# Side-chain replacements in a nanobody against a phage glutaredoxin

The target was a glutaredoxin, a small thioredoxin-fold protein, from an unclassified Caudoviricetes phage. Its binding site was largely helical, with nonpolar and acidic side chains bordered by loops.

Target sequence: MKGNIRIYGIENIATELAHALCDMAGVTPVKLLLNEHFKEETAIAIVDANYHETGYPIIFCGSKYLGGVDELRELLKNKC

Starting nanobody: QVQLQESGGGLVQAGGSLRLSCAASGYPGDIDIMGWYRQAPGKEREFVAAISSKEFTYYADSVKGRFTISRDNAKNTVYLQMNSLKPEDTAVYYCAAAGSSHTYPQYWGQGTQVTVSS

Modelled complex:
């Protein structure tokens, strides 16, 4: 893992899991919350730039779009 | 209109088992994460378990080894098998579902009471 984990989230079960997975792995992500750190227009732009409609959380490793909670789990498990 | 319908709660003695179900209907798109929270009186709501559409499972430490989450994607239904129940498991259990689209928020059930007597 060469870049910082960046999580664009909302108050939902999936975002909480992403935060918890990072905590358990000893990784400190950049935690961004809708209407606190970014607006819906930003989320739409990210989704458009990185392919398709995706739910929250939207997760990056550096500049690489990772996906959601399952992809983060796999990244943290491998500790690239 | 979106509905999450919980069932399977009730009263059980310590050491017993219950199986909770939550069926989602009216969901406008794909459901990615389904899971359960619980809230005991005077306490904050806490995460219990979750399962993704790819069937990866996630558990709170307090329930690992005792609870098993599963899902039936064809029915948009999540199940929580609760074994070796303790009085500390007494709470209202809430189903939650998060979709695959950033335009749809998380949805919540109304909750089902689980009471574990000593």
């Amino acid at each position: 893992m060469k870049g910082n984990i960046r999580i664009y989230g909302i108050e939902n079960i999936a975002t909480e899991l992403a935060h918890a997975l990072c905590d358990m792995a000893g990784v400190t992500p950049v935690k961004l919350l809708l209407n606190e750190h970014f607006k819906e227009e930003t989320a739409i732009a990210i989704v458009d730039a990185n392919y398709h409609e995706t739910g929250y959380p939207i997760i990056f490793c550096g500049s690489k779009y990772l996906g959601g909670v399952d992809e983060l789990r796999e990244l943290l498990k491998n500790k690239c | 209109q979106v509905q999450l319908q919980e069932s399977g709660g009730g009263l059980v003695q310590a050491g017993g088992s219950l199986r909770l179900s939550c069926a989602a209907s009216g969901y406008p798109g794909d459901i990615d994460i389904m899971g359960w929270y619980r809230q005991a009186p005077g306490k904050e709501r806490e995460f219990v378990a979750a399962i993704s559409s790819k069937e990866f499972t996630y558990y709170a430490d307090s329930v690992k080894g005792r609870f098993t989450i599963s899902r039936d994607n064809a029915k948009n239904t999540v199940y929580l098998q609760m074994n070796s129940l303790k009085p500390e498991d007494t709470a209202v259990y809430y189903c939650a579902a998060a979709g695959s689209s950033h335009t749809y928020p998380q949805y919540w059930g109304q909750g089902t009471q689980v009471t574990v007597s000593s």

Residues are numbered sequentially along each chain, without an antibody numbering scheme. All structures and effects came from computational comparisons of predicted complexes, and none was measured. Each candidate was compared with the baseline, the best design up to that point.

## S to Q at position 100

Binder S100, in CDR3, formed a backbone-to-backbone hydrogen bond with target G55. Replacing it with Q moved predicted binding essentially nowhere, and the baseline stood. The bond persisted, as suits a contact that needs no side-chain atoms.

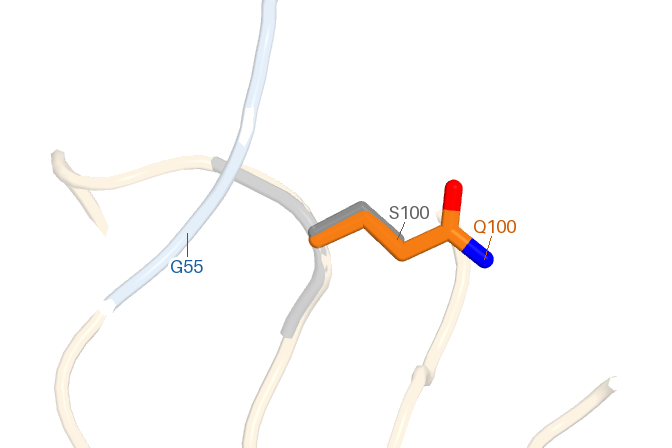
S to Q at position 100 beside target G55, with the old side chain gray, the new one orange and target residues blue. Each close-up shows one of several predicted models, with close polar atoms joined by dashes; the text counts only contacts that most of the models share.

## F to Q at position 56

Binder F56, in CDR2, rested against target D70 and R73. Its replacement with Q was predicted to weaken binding and was dropped. The complex could not be modelled reliably, but a polar amide may be a poor substitute for nonpolar surface here.

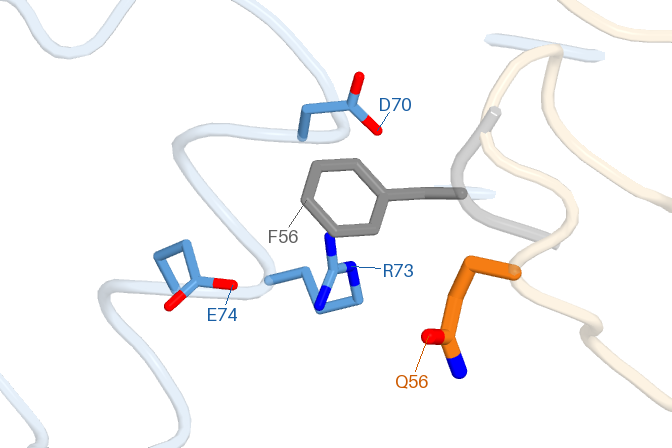
F to Q at position 56, with target D70, R73 and E74.

## K to L at position 54

Binder K54, in CDR2, formed a salt bridge with target E71. Following its replacement with L, the complex showed impaired predicted binding, and K stayed. No dependable arrangement emerged, though losing a positive charge beside acidic target D70 and E71 is a plausible cause.

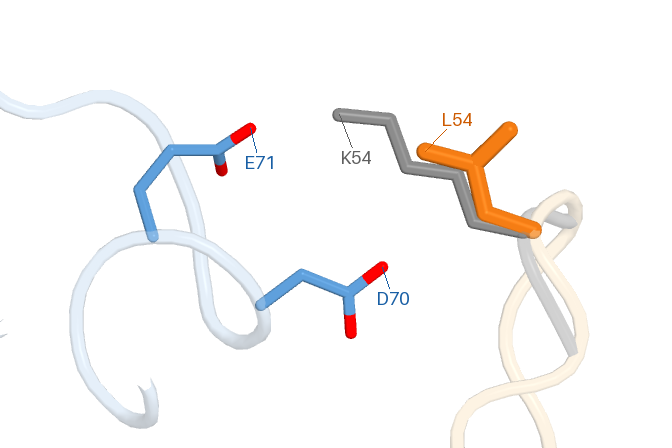
K to L at position 54, laid onto the earlier design's pose, with target D70 and E71.

## K to Y at position 54

The next candidate put Y in place of the same lysine that paired with target E71. This pushed predicted binding downward and was not kept. The binder's placement was again uncertain, and the result suggested that a ring and hydroxyl could not stand in for the charge.

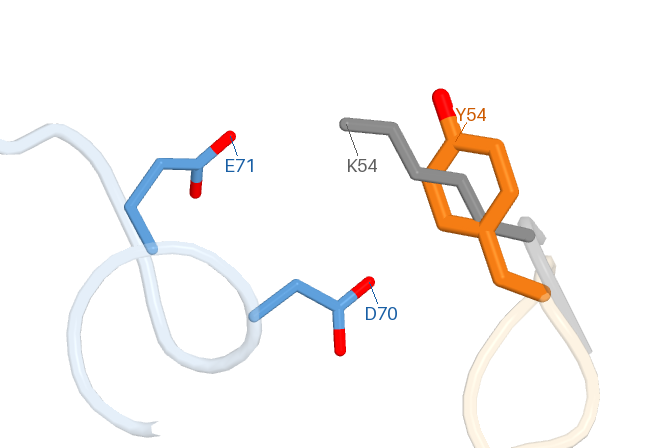
K to Y at position 54, with target D70 and E71.

## S to K at position 52, K to R at 54 and A to V at 98

In CDR2, binder S52 hydrogen-bonded to target D70 and K54 paired with target E71, while A98 in CDR3 grazed target N12 and I13. Replacing them with K, R and V left modelled binding about as it was, and the baseline remained.

K52 formed a salt bridge with target D70, V98 met target I13, and R54 found no lasting partner. Binder framework residue Y37 lost hold of target E16. Gains and losses may have cancelled.

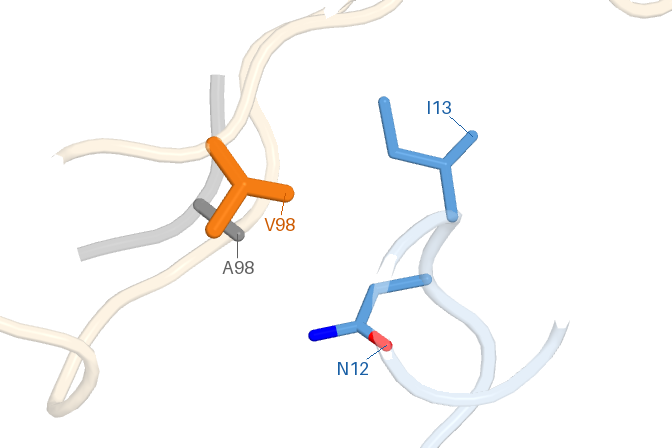
A to V at position 98, with target N12 and I13.

## I to V at position 33

Binder I33, in CDR1, lay against target I13 and A14. Following its replacement with V, the complex showed improved predicted binding, and this candidate became the baseline.

Although smaller, V33 kept those contacts and reached target L17 and V69. Binder F56 gained target L17 and L21, and binder S53 hydrogen-bonded to target D70. Trimming the side chain probably let the nonpolar surfaces settle together. The salt bridge from binder K54 to target E71 disappeared, so that particular pairing was evidently dispensable.

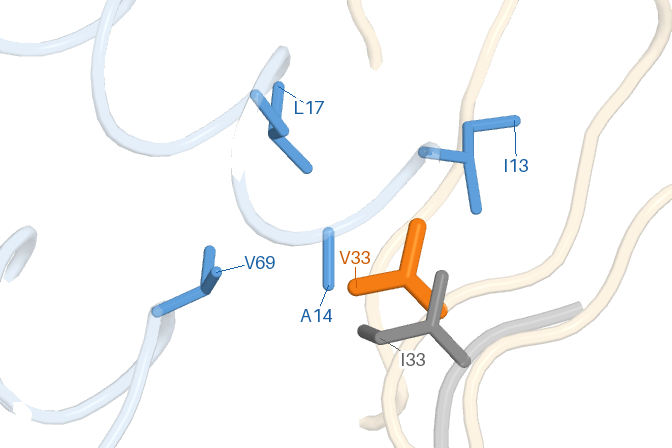
I to V at position 33, with target I13, A14, L17 and V69.

## Y to F at position 58, A to Y at 98 and P to T at 105

Binder Y58, in CDR2, covered target L17, A20 and M24. In CDR3, A98 skimmed target N12 to A14, while P105 touched target I10 and hydrogen-bonded through its backbone to target N12. Together, F, Y and T at these positions drove predicted binding down and were discarded.

F58 kept the same partners, Y98 reached target Y56, and T105 made no stable contact. Binder S100 and H102 lost their backbone bonds to target G55 and T54. The bulky Y98 or the loss of proline's rigidity may have displaced CDR3.

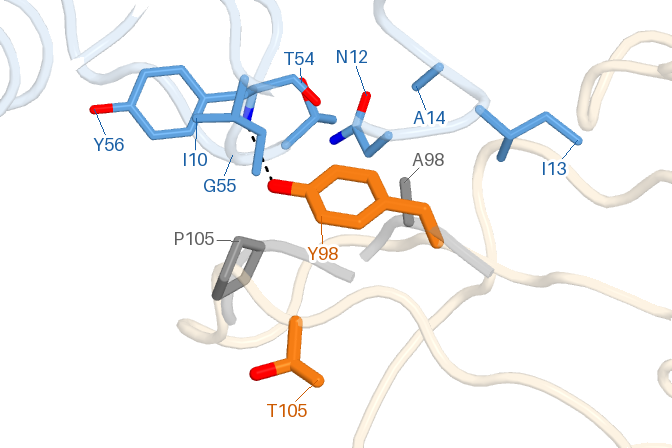
A to Y at position 98 and P to T at 105, with target I10, N12 to A14 and T54 to Y56.

## A to V at position 98

Binder A98 only brushed target N12, I13 and A14. Taken alone, its replacement with V left predicted binding much the same and was not adopted. V98 sat more firmly against target N12 and A14, but binder P105 lost its hydrogen bond to N12, perhaps offsetting the gain.

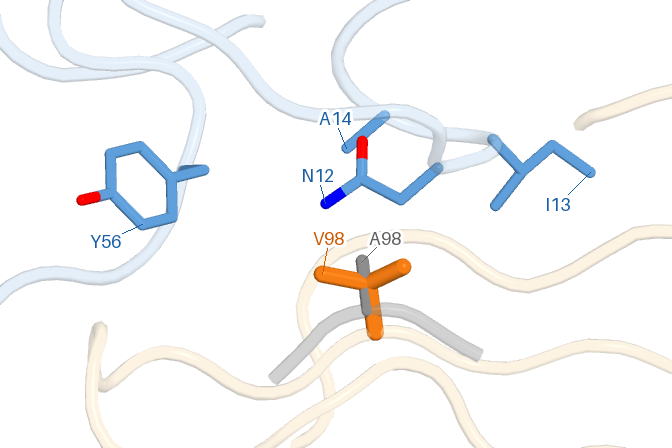
A to V at position 98, with target N12, I13, A14 and Y56.

## F to V at position 56

Binder F56 now touched target L17, L21, M24 and R73. Following replacement with V, the complex showed essentially unchanged predicted binding, and the baseline held. V56 retained target L21 and R73. Set beside the earlier Q, this suggested that nonpolar character mattered more than an aromatic ring.

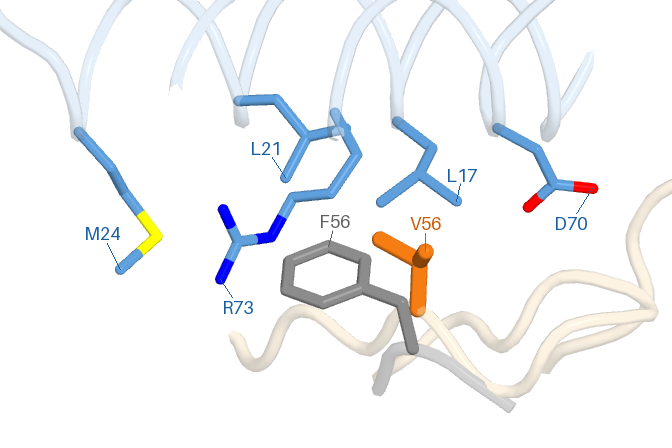
F to V at position 56, with target L17, L21, M24, D70 and R73.

## M to Y at position 34, Y to I at 58 and H to N at 102

Binder M34, in CDR1, grazed target I13, and binder Y58 covered target L17, A20 and M24. H102, in CDR3, lay against target I44 and Y56, with a backbone bond to target T54. Replacing them with Y, I and N pushed predicted binding sharply downward, and none was kept.

No trustworthy complex resulted, so the cause could not be assigned. Position 34 usually faces a nanobody's core, where tyrosine might disturb the fold.

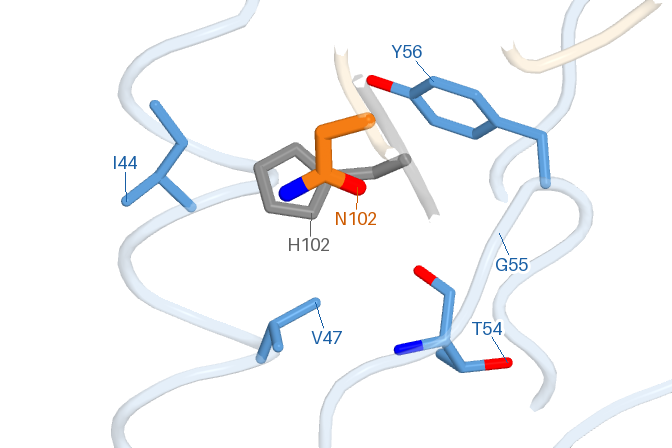
H to N at position 102, laid onto the earlier design's pose, with target I44, V47, T54, G55 and Y56.

## F to V at position 56, A to V at 98 and H to R at 102

Binder F56 touched target L17, L21, M24 and R73, binder A98 skimmed target N12 to A14, and binder H102 met target I44, T54 and Y56. The combination of V, V and R was predicted to strengthen binding and became the baseline.

V56 held target L21 and R73, and V98 pressed against target N12 to A14. R102 lay along target G55 and Y56 and formed a salt bridge with target E40. Since each valine had made little difference alone, the long, charged arginine was the likeliest contributor, although it was never tested separately.

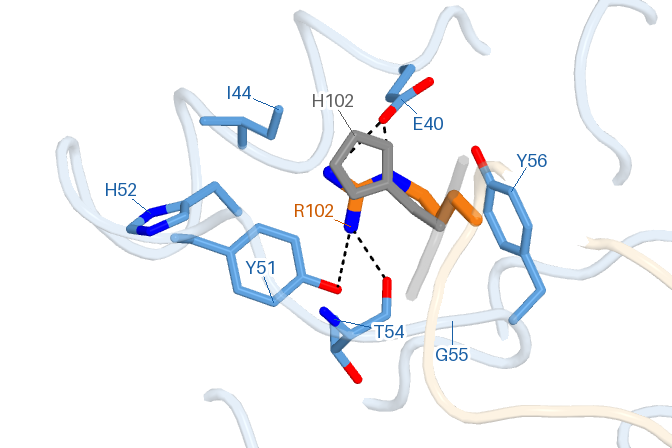
H to R at position 102, with target E40, I44, Y51, H52, T54, G55 and Y56.

## S to H at position 52

Binder S52 hydrogen-bonded to target D70. Following replacement with H, the complex showed greatly impaired predicted binding, so S remained.

H52 kept the bond and added target L17 and V69, while binder K54 paired with target D70. However, binder S53 lost its bond to D70 and binder R102 left target Y56. These contacts hardly explain so large a drop. A rigid ring may fit poorly where flexible lysine had earlier been tolerated in combination.

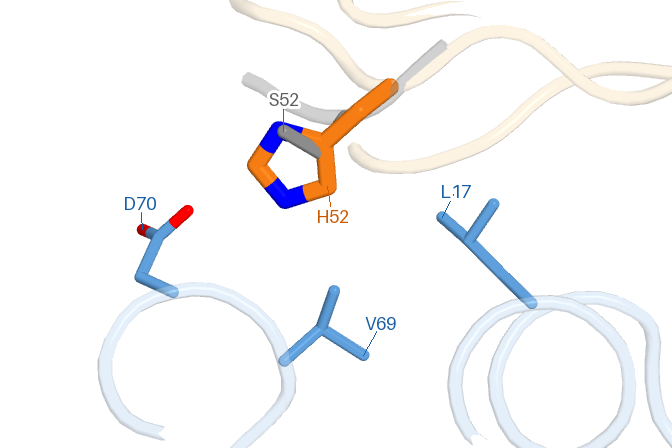
S to H at position 52, with target L17, V69 and D70.

## V to W at position 33, A to D at 96 and R to N at 102

Binder V33 sat against target I13, A14 and L17, and A96 in CDR3 grazed target I13. Binder R102 engaged target E40, G55 and Y56. Introducing W, D and N sent predicted binding far downward, and the baseline stood.

The nanobody shifted, and its S52 and S53 lost their bonds to target D70. W33 touched target L17 and V69, D96 hydrogen-bonded to the backbone of target I13, and N102 only skimmed target T54 to Y56. Crowding, a charge against nonpolar surface and the lost salt bridge could each have contributed.

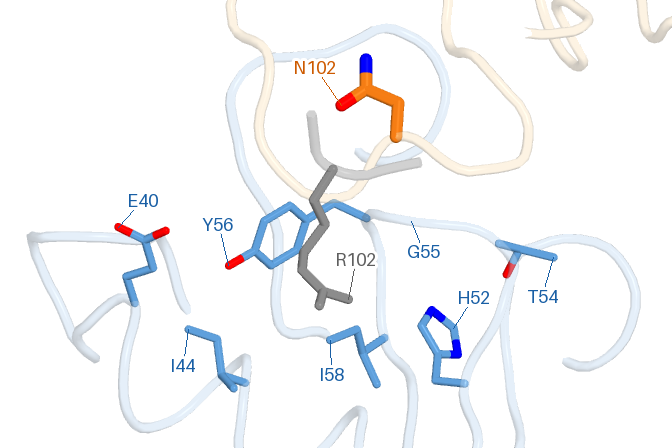
R to N at position 102, with target E40, I44, H52, T54 to Y56 and I58.

## S to K at position 53, V to M at 98 and P to K at 105

Binder S53 hydrogen-bonded to target D70, binder V98 rested on target N12 to A14, and binder P105 lightly touched target I10 and N12. The replacements with K, M and K were predicted to weaken binding and were set aside.

Neither lysine found a firm partner. M98 extended to target G55 and Y56, while binder S100 and R102 lost their contacts there. As with Y98, a larger side chain may have displaced its neighbors, but both candidates also lacked P105.

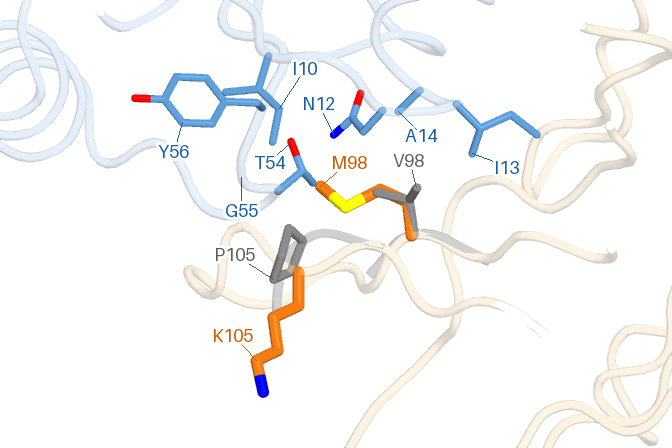
V to M at position 98 and P to K at 105, with target I10, N12 to A14 and T54 to Y56.

## Q to N at position 106

Binder Q106, in CDR3, lay against target N12 and I13 and hydrogen-bonded to the I13 backbone. Following replacement with N, the complex showed poorer predicted binding, and Q stayed. N106 bonded instead to target N12 and the backbone of target E11. The shorter amide apparently could not reach I13, and its new bonds did not compensate.

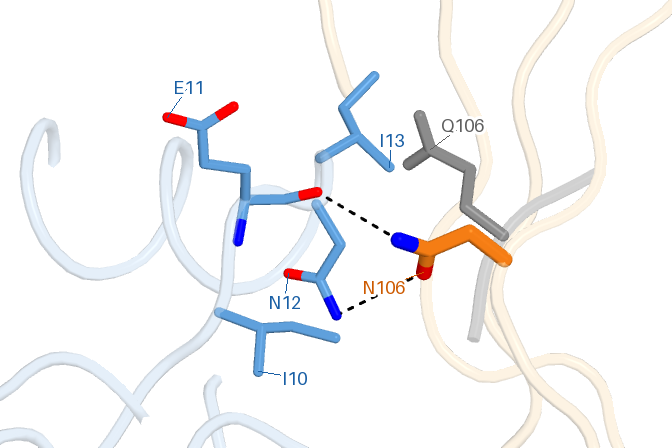
Q to N at position 106, with target I10, E11, N12 and I13.

## Y to A at position 58

Binder Y58 rested on target A20 and M24. Replacing it with A pushed predicted binding strongly upward, and the candidate became the baseline.

A58 met target A20 and L21. Binder F47 gained target A20, binder A50 gained target L17, and binder Y37 exchanged its hydrogen bond to target E16 for one to the I13 backbone. Binder S53 let go of target D70. Removing the ring probably allowed the framework to close against the helix, outweighing that loss.

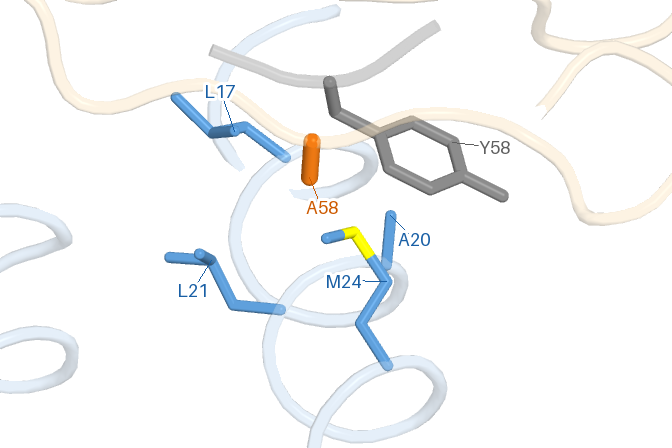
Y to A at position 58, with target L17, A20, L21 and M24.

## The resulting design

The best design carried I to V at position 33, F to V at 56, Y to A at 58, A to V at 98 and H to R at 102. Its predicted binding was far better than the starting nanobody's, and its interface was modelled with confidence.

Final sequence: QVQLQESGGGLVQAGGSLRLSCAASGYPGDIDVMGWYRQAPGKEREFVAAISSKEVTAYADSVKGRFTISRDNAKNTVYLQMNSLKPEDTAVYYCAAVGSSRTYPQYWGQGTQVTVSS

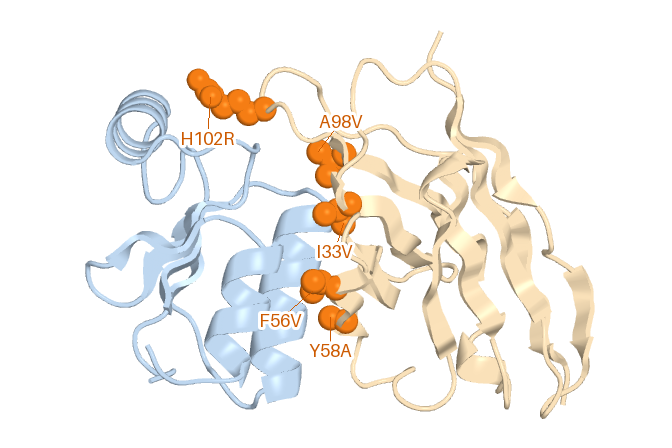
The final complex, with the target pale blue, the binder pale orange and side chains that differ from the start as orange spheres.

## What the predictions favor

The predictions favor close coverage of target I13, A14, L17, A20 and L21. Compact nonpolar side chains suited binder positions 33, 56 and 58, alongside framework Y37, F47 and A50. At 33 and 58, removing bulk improved modelled binding.

Around that core, they favor binder S52 for bonding to target D70, a positive charge at binder position 54, and Q106 for reaching the target I13 backbone. In CDR3, they favor A or V at 98 and a loop shape that keeps the backbone of 100 bonded to target G55. Arginine at 102 is favored more tentatively, since its salt bridge to target E40 was absent from the final model.

The replacements to avoid are H at binder position 52, L or Y at 54, Q at 56 and N at 106. Large residues at 33 or 98, N at 102 and loss of P105 are also suspect, though they appeared only in combinations.